The starting design is a 119-residue nanobody (VHH) that sets all three CDRs against a bacterial response regulatory domain-containing protein, covering a helical stretch and a neighbouring loop.

Target sequence: MNHKAVPLKRIMCVEDDEDIRQILEIALQHIGQFEILLCENGERALQQVNNFQPDLIMLDVMMPVMDGPSTLTALREIPGGKEIPVIFMTAKVQPSEIKHYLSLGALDVIAKPFDPMTLPQQIETIWGKALRQD

Starting nanobody: EVQLVESGGGVVQPGGSLRLSCAASGFTHTILAMYWYRQAAGIERELIASIDIGDVIKYVDSVKGRFTISRDNSENTMYLQMNSLRAEDTGLYYCATLSWSPGDYLKVWGQGTLVTVSS

The predicted pose of the binder on its target:
Amino acid sequence: MNHKAVPLKRIMCVEDDEDIRQILEIALQHIGQFEILLCENGERALQQVNNFQPDLIMLDVMMPVMDGPSTLTALREIPGGKEIPVIFMTAKVQPSEIKHYLSLGALDVIAKPFDPMTLPQQIETIWGKALRQD
Amino acid sequence: EVQLVESGGGVVQPGGSLRLSCAASGFTHTILAMYWYRQAAGIERELIASIDIGDVIKYVDSVKGRFTISRDNSENTMYLQMNSLRAEDTGLYYCATLSWSPGDYLKVWGQGTLVTVSS
């Protein structure tokens, strides 16, 4: 139908650090006015993705037990997670590592530590750019 | 360096009121959120109220309608107005801040102020 402006509304964030989860809540829900679900690990994300039905998943790369890439692989094997765009969050921003994450099908990579005041705009820019690619 | 000093604690009868203050100084960071926690004897510290940079306010259910968080940004001070106090509100009350500067997040705790609700 209309390819224009599918609004970004529901964001699932997968992040094991409690303080960073609080920062994501402030940045995205309270400042950015998105509806969010904060998951402390990949297993929780897998359990909740069908119920929450996110438009976008923000996924920390380095997590204990199940890292971001492994979580993405598992998400792609379940029907509710197969097509949802993912943005990785990582402290490791060497070009080869960024290229690797993009090759896994991520929409983009966001460097940690991110600026909570500008994160909503950064995500909207990524979202808008993805929508314009035909 | 950020420092937090709580004040306003004391002894009050059930049904009474107290107003807690949390004065913040030494800020070189943007304050993202300010929090009130309480700790009753033998229990883990509990988040009871928060106010963030977007002016979103949250309360735990046990204090909703009785406690009001507010802040004065011109004086870097947060308040907790506590009304209709009950014996179970007795405890040590802490404030905390979460702040940001490029490349760093910082969480800071106050030392606490004691609230005792007794007949």

Residues are numbered sequentially along each chain, not by an antibody scheme. In the binder's CDR2, D52 hydrogen-bonds to target H30, I53 lies against target I31 and M117, and K58 forms a salt bridge with target E25. In CDR3, L98 and Y105 rest on target I23, K107 pairs with target D19, and W100 lies along the target loop from F114 to P116. CDR1 reaches target P116 through L32. All structures and binding changes described here are computed from predicted interfaces, and none is measured. Each mutant is made from, and compared with, the best design so far, called the incumbent.

The binder bearing G103->E is predicted to stick to the target better than the starting design, and it becomes the incumbent. This CDR3 position only grazes target P113 as either glycine or glutamate, so its own contacts do not explain the gain. Elsewhere, binder L32 comes to rest on target I23 and binder L98 on target D19 and Q22, while binder W100 loses a hydrogen bond to target D115. The swap may act indirectly, through how the loop settles.

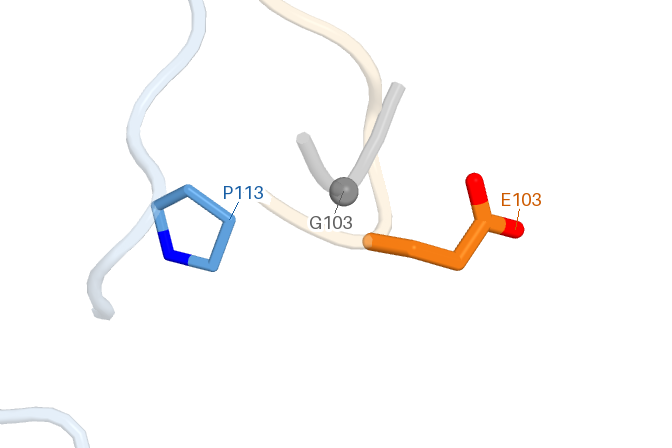
The G103->E swap beside target P113, with the old residue in gray, the new side chain in orange and the target in blue. Each close-up shows one of several predicted models, with close polar atoms joined by dashes; the text goes by what most predictions agree on, which may be fewer bonds.

The Y105->V mutant is dropped, as its modelled binding is worse. The CDR3 tyrosine spans target I20, I23 and P113 and hydrogen-bonds to the backbone of target F114, whereas valine keeps only I23. A short aliphatic side chain apparently cannot bridge the helix and the loop as the ring does.

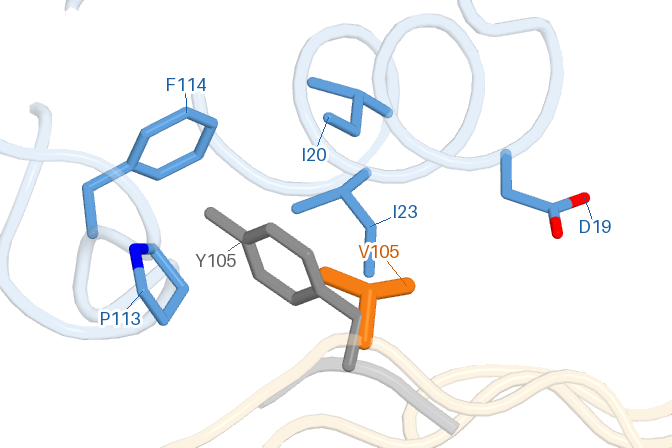
The Y105->V swap among target D19, I20, I23, P113 and F114.

The A33->I mutant is expected to bind the target more avidly than the incumbent, and the swap is carried forward. Alanine at this CDR1 position scarcely reaches target I26, while isoleucine sits against both Q22 and I26 of the target helix. Filling that space seems to outweigh the loss of hydrogen bonds from binder Y35 to target Q22 and from binder K58 to target H30.

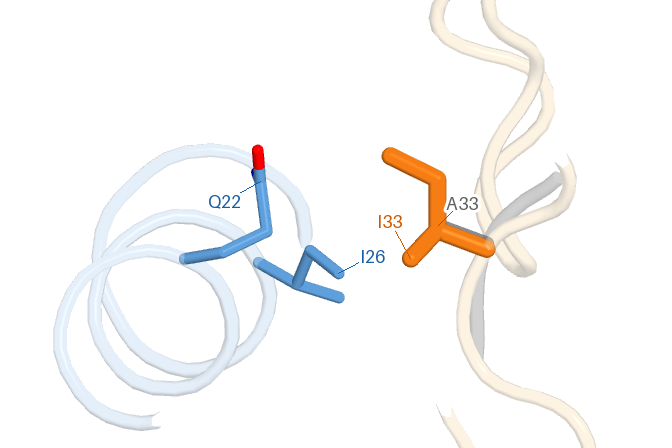
The A33->I swap with target Q22 and I26.

With D104->E, the binder is predicted to hold the target about as well as the incumbent, which stays in place. Either acidic residue at this CDR3 position merely brushes target P113, so the extra methylene leaves the contact essentially unchanged.

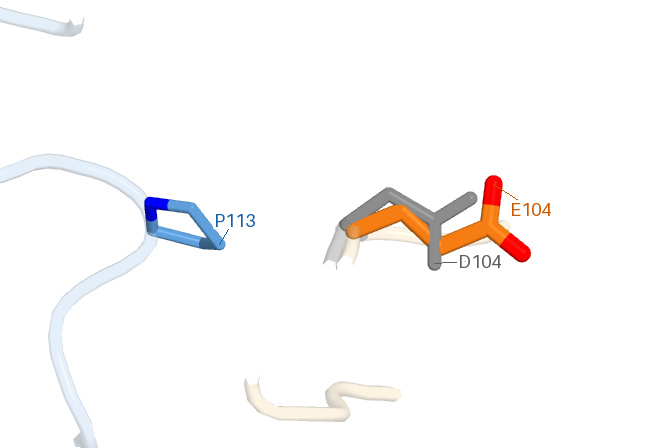
The D104->E swap near target P113.

The T30->R mutant shows no clear gain or loss in computed binding and is not retained. The CDR1 threonine has no consistent partner on the target, whereas arginine forms a salt bridge with target D115 and leans on target M117. The cost of desolvating and ordering a long, charged side chain may cancel what these contacts supply.

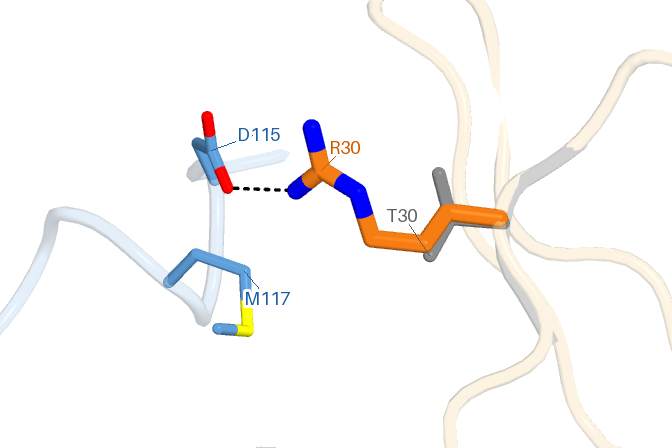
The T30->R swap with target D115 and M117.

The L98->D mutant is expected to bind far less avidly than the incumbent and is discarded. Leucine in CDR3 nestles against target D19, Q22 and I23. Aspartate gives up that packing and brings a negative charge close to target D19, so electrostatic repulsion probably compounds the loss of nonpolar surface.

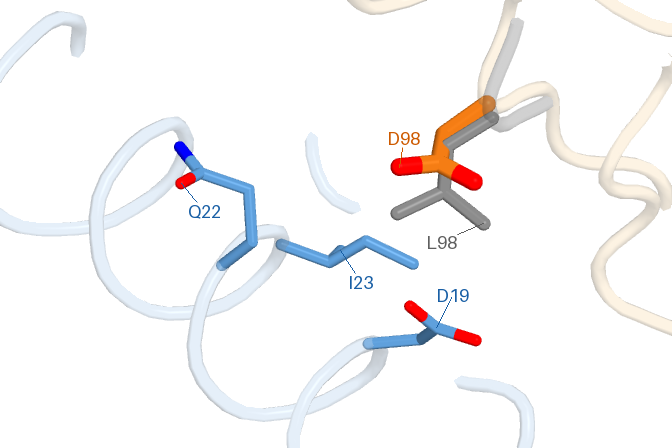
The L98->D swap with target D19, Q22 and I23.

In the model, the binder carrying K58->N sticks about as well as the incumbent, and lysine stays. The CDR2 lysine pairs with target E25, while asparagine makes no lasting contact. That salt bridge appears to contribute little overall, as is common for ion pairs that compete with water.

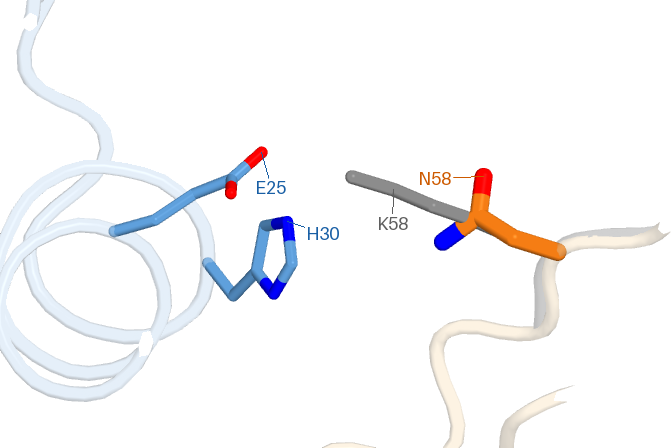
The K58->N swap with target E25 and H30.

The E103->I mutant brings neither gain nor loss in predicted binding, so glutamate remains. Isoleucine, like glutamate, only skims target P113. Because an acidic and a nonpolar residue perform alike, the earlier benefit at this position may come from replacing a flexible glycine more than from adding charge.

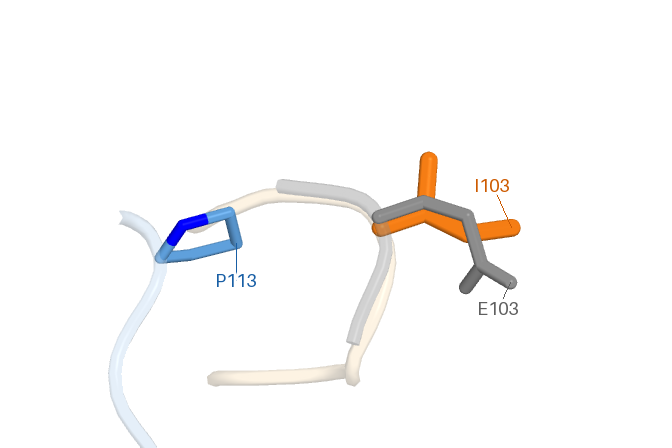
The E103->I swap beside target P113.

The K58->Y mutant is expected to bind about as well as the incumbent and is not adopted. The salt bridge to target E25 again disappears, and the aromatic ring finds no stable partner. With lysine, asparagine and tyrosine all comparable, this position looks permissive.

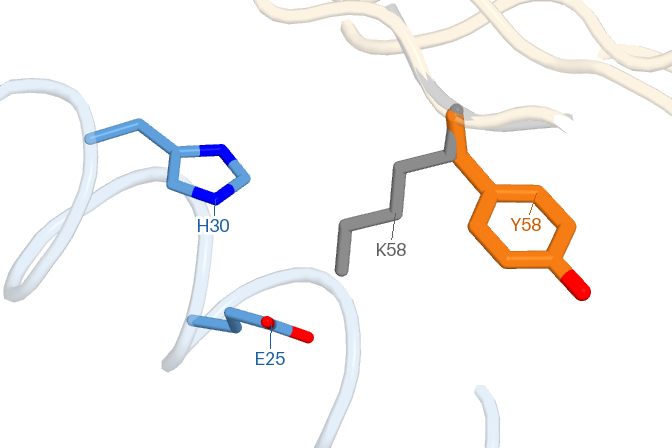
The K58->Y swap with target E25 and H30.

The binder bearing I33->L is predicted to stick less well than the incumbent, which keeps its isoleucine. Leucine still meets target Q22 but no longer covers target I26. Binder L98 also loses its packing against target Q22, while binder Y35 regains a hydrogen bond to that residue. Leucine and isoleucine are isomers, so the difference probably lies in shape, with branching near the backbone better suited to target I26.

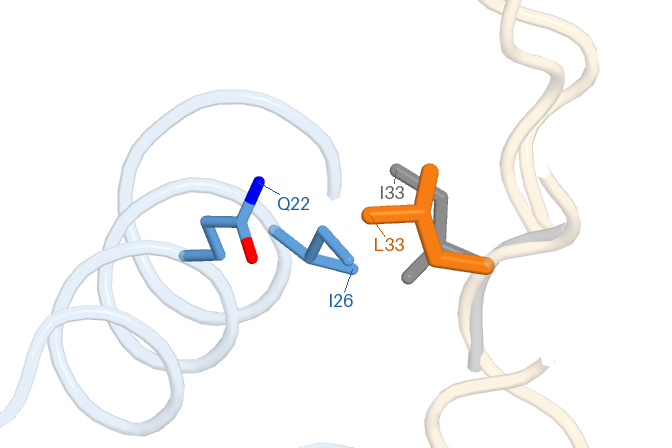
The I33->L swap with target Q22 and I26.

The G54->V mutant is a keeper, with better modelled binding, and becomes the incumbent. Glycine in CDR2 makes no persistent contact, whereas valine lies against target H30 and I31. A compact nonpolar side chain plausibly helps by burying more of this end of the helical surface.

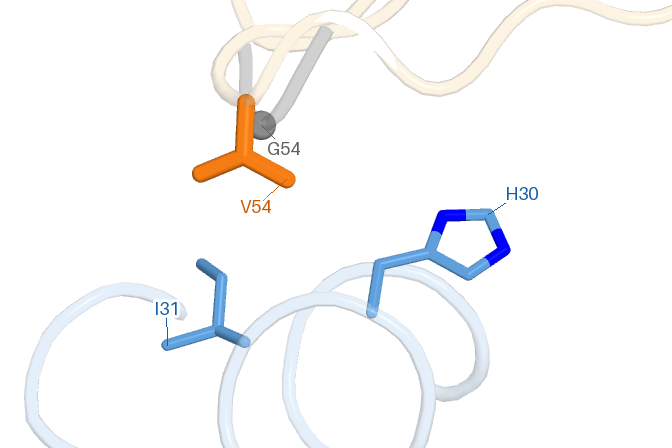
The G54->V swap with target H30 and I31.

The V56->F mutant is expected to bind about as avidly as the incumbent, and valine is retained. Both side chains at this CDR2 position rest on target H30. The larger ring reaches no further partner, which may be why its bulk adds nothing evident.

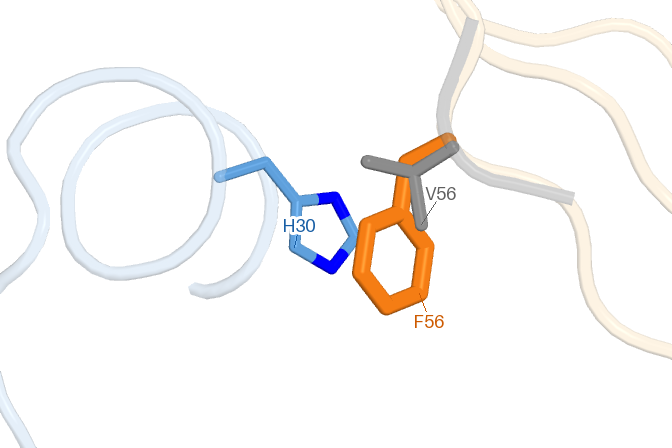
The V56->F swap beside target H30.

With L98->F, the binder is predicted to stick far worse than the incumbent, and the swap is rejected. Phenylalanine still contacts target D19 and I23 but loses target Q22. That change alone hardly explains so large a drop. The rigid, flat ring may fit poorly where leucine sits, which suggests that hydrophobicity is not enough here.

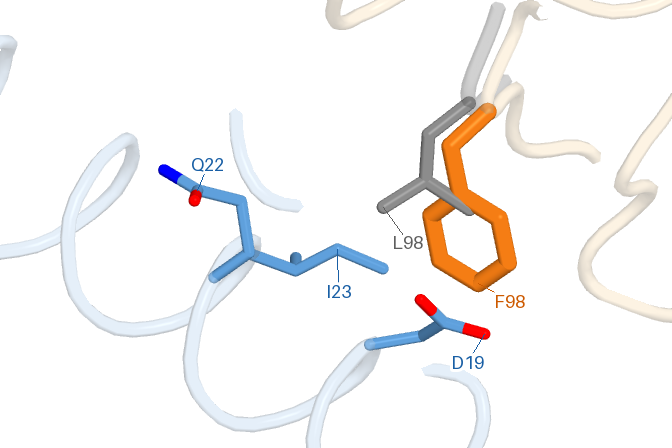
The L98->F swap with target D19, Q22 and I23.

The I33->G mutant is dropped for weaker computed binding. Removing the side chain undoes the packing against target Q22 and I26, leaving only a faint touch on the latter. Contacts appear between binder Y35 and target Q22, binder D52 and target H30, and binder K107 and target D19, but they evidently do not compensate. Glycine, alanine and leucine all fall short of isoleucine, and none sits firmly on target I26.

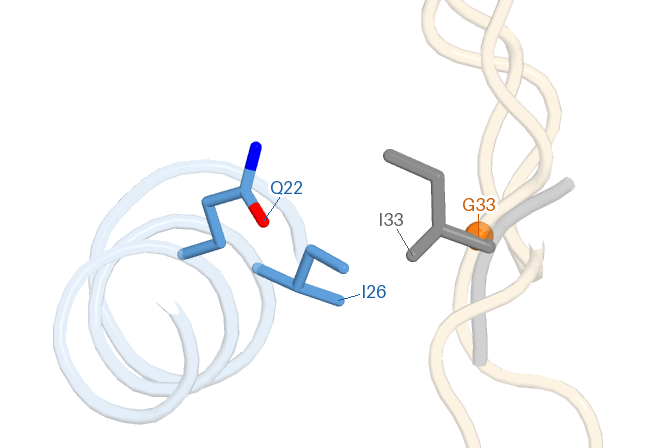
The I33->G swap with target Q22 and I26.

The L98->K mutant is expected to bind less avidly than the incumbent and is set aside. Lysine keeps the packing on target D19 and I23, adds a salt bridge to D19, and meets target Q22 through a hydrogen bond instead of packing. Binder Y35 also hydrogen-bonds to target Q22 and binder I53 reaches target I31, while binder I33 loses its contact with target Q22. The new polar interactions probably fail to repay the cost of partly burying a charge where leucine fits.

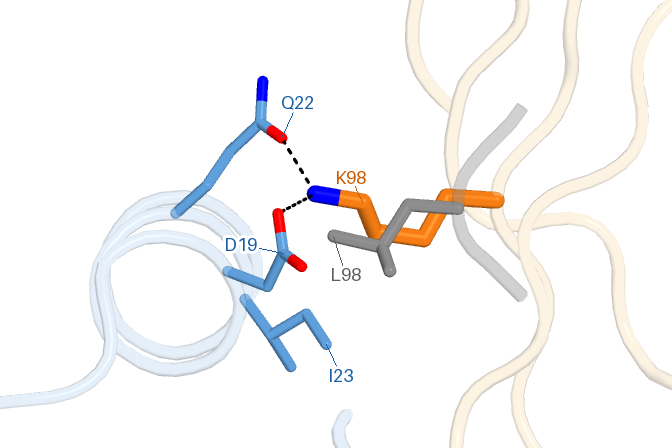
The L98->K swap with target D19, Q22 and I23.

The binder bearing D52->L is predicted to hold the target far less well than the incumbent, so aspartate stays. Leucine preserves the contact with target I26 but cannot make the hydrogen bond to target H30. Binder V54 also comes off target I31, and binder L98 off target Q22. In exchange, binder I53 meets target I26, and binder Y35 and W100 hydrogen-bond to target D19 and the target P113 backbone, respectively. The spread of these changes suggests that the aspartate–histidine bond helps position CDR2 on the helix.

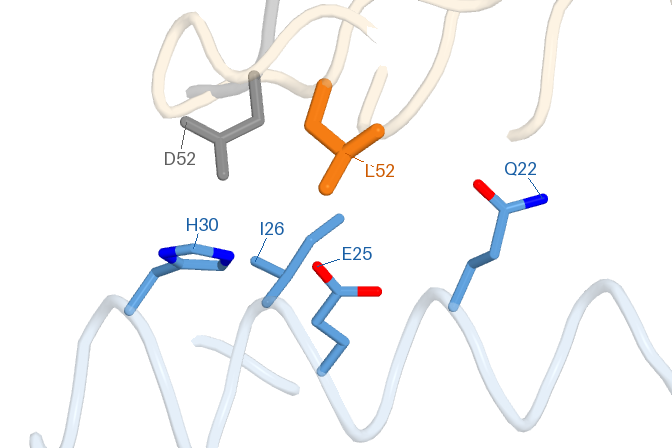
The D52->L swap among target Q22, E25, I26 and H30.

The best design overall carries A33->I, G54->V and G103->E. It is predicted to bind far better than the starting design, and its interface is modelled with confidence.

Final nanobody: EVQLVESGGGVVQPGGSLRLSCAASGFTHTILIMYWYRQAAGIERELIASIDIVDVIKYVDSVKGRFTISRDNSENTMYLQMNSLRAEDTGLYYCATLSWSPEDYLKVWGQGTLVTVSS

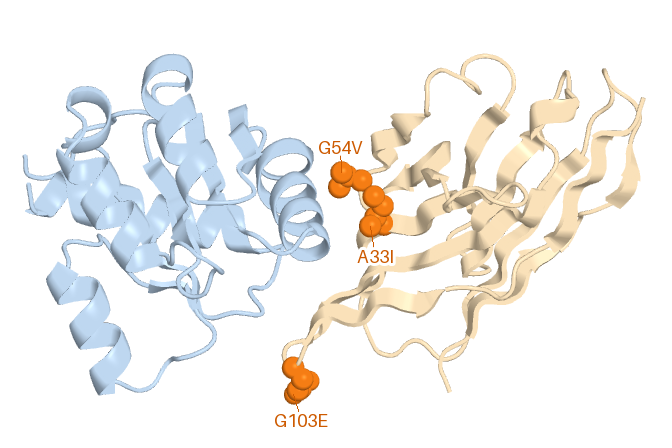
The whole final complex, with the target in pale blue, the binder in pale orange and the side chains that differ from the start as orange spheres.

The predictions favor a binder that covers the target helix with closely fitting aliphatic side chains and secures it with specific hydrogen bonds. Binder position 98 prefers leucine against target D19, Q22 and I23, position 33 prefers isoleucine against target Q22 and I26, and position 54 gains from valine against target H30 and I31. Binder position 52 favors aspartate as a hydrogen-bond partner for target H30, and position 105 favors a tyrosine that reaches from target I20 and I23 to the loop at P113 and F114. Binder L32 and W100 also cover that loop, although neither is varied here. At binder position 103, glutamate is favored over glycine, and isoleucine serves about equally.

The changes to avoid in the binder are charge or an aromatic ring at 98, a smaller or differently branched residue at 33, a short side chain at 105, and a nonpolar replacement at 52. The swaps tried at binder positions 30, 56, 58 and 104 make little predicted difference, even when they create or remove a salt bridge. On this surface, side-chain fit and well-placed hydrogen bonds appear to matter more than additional charge pairs.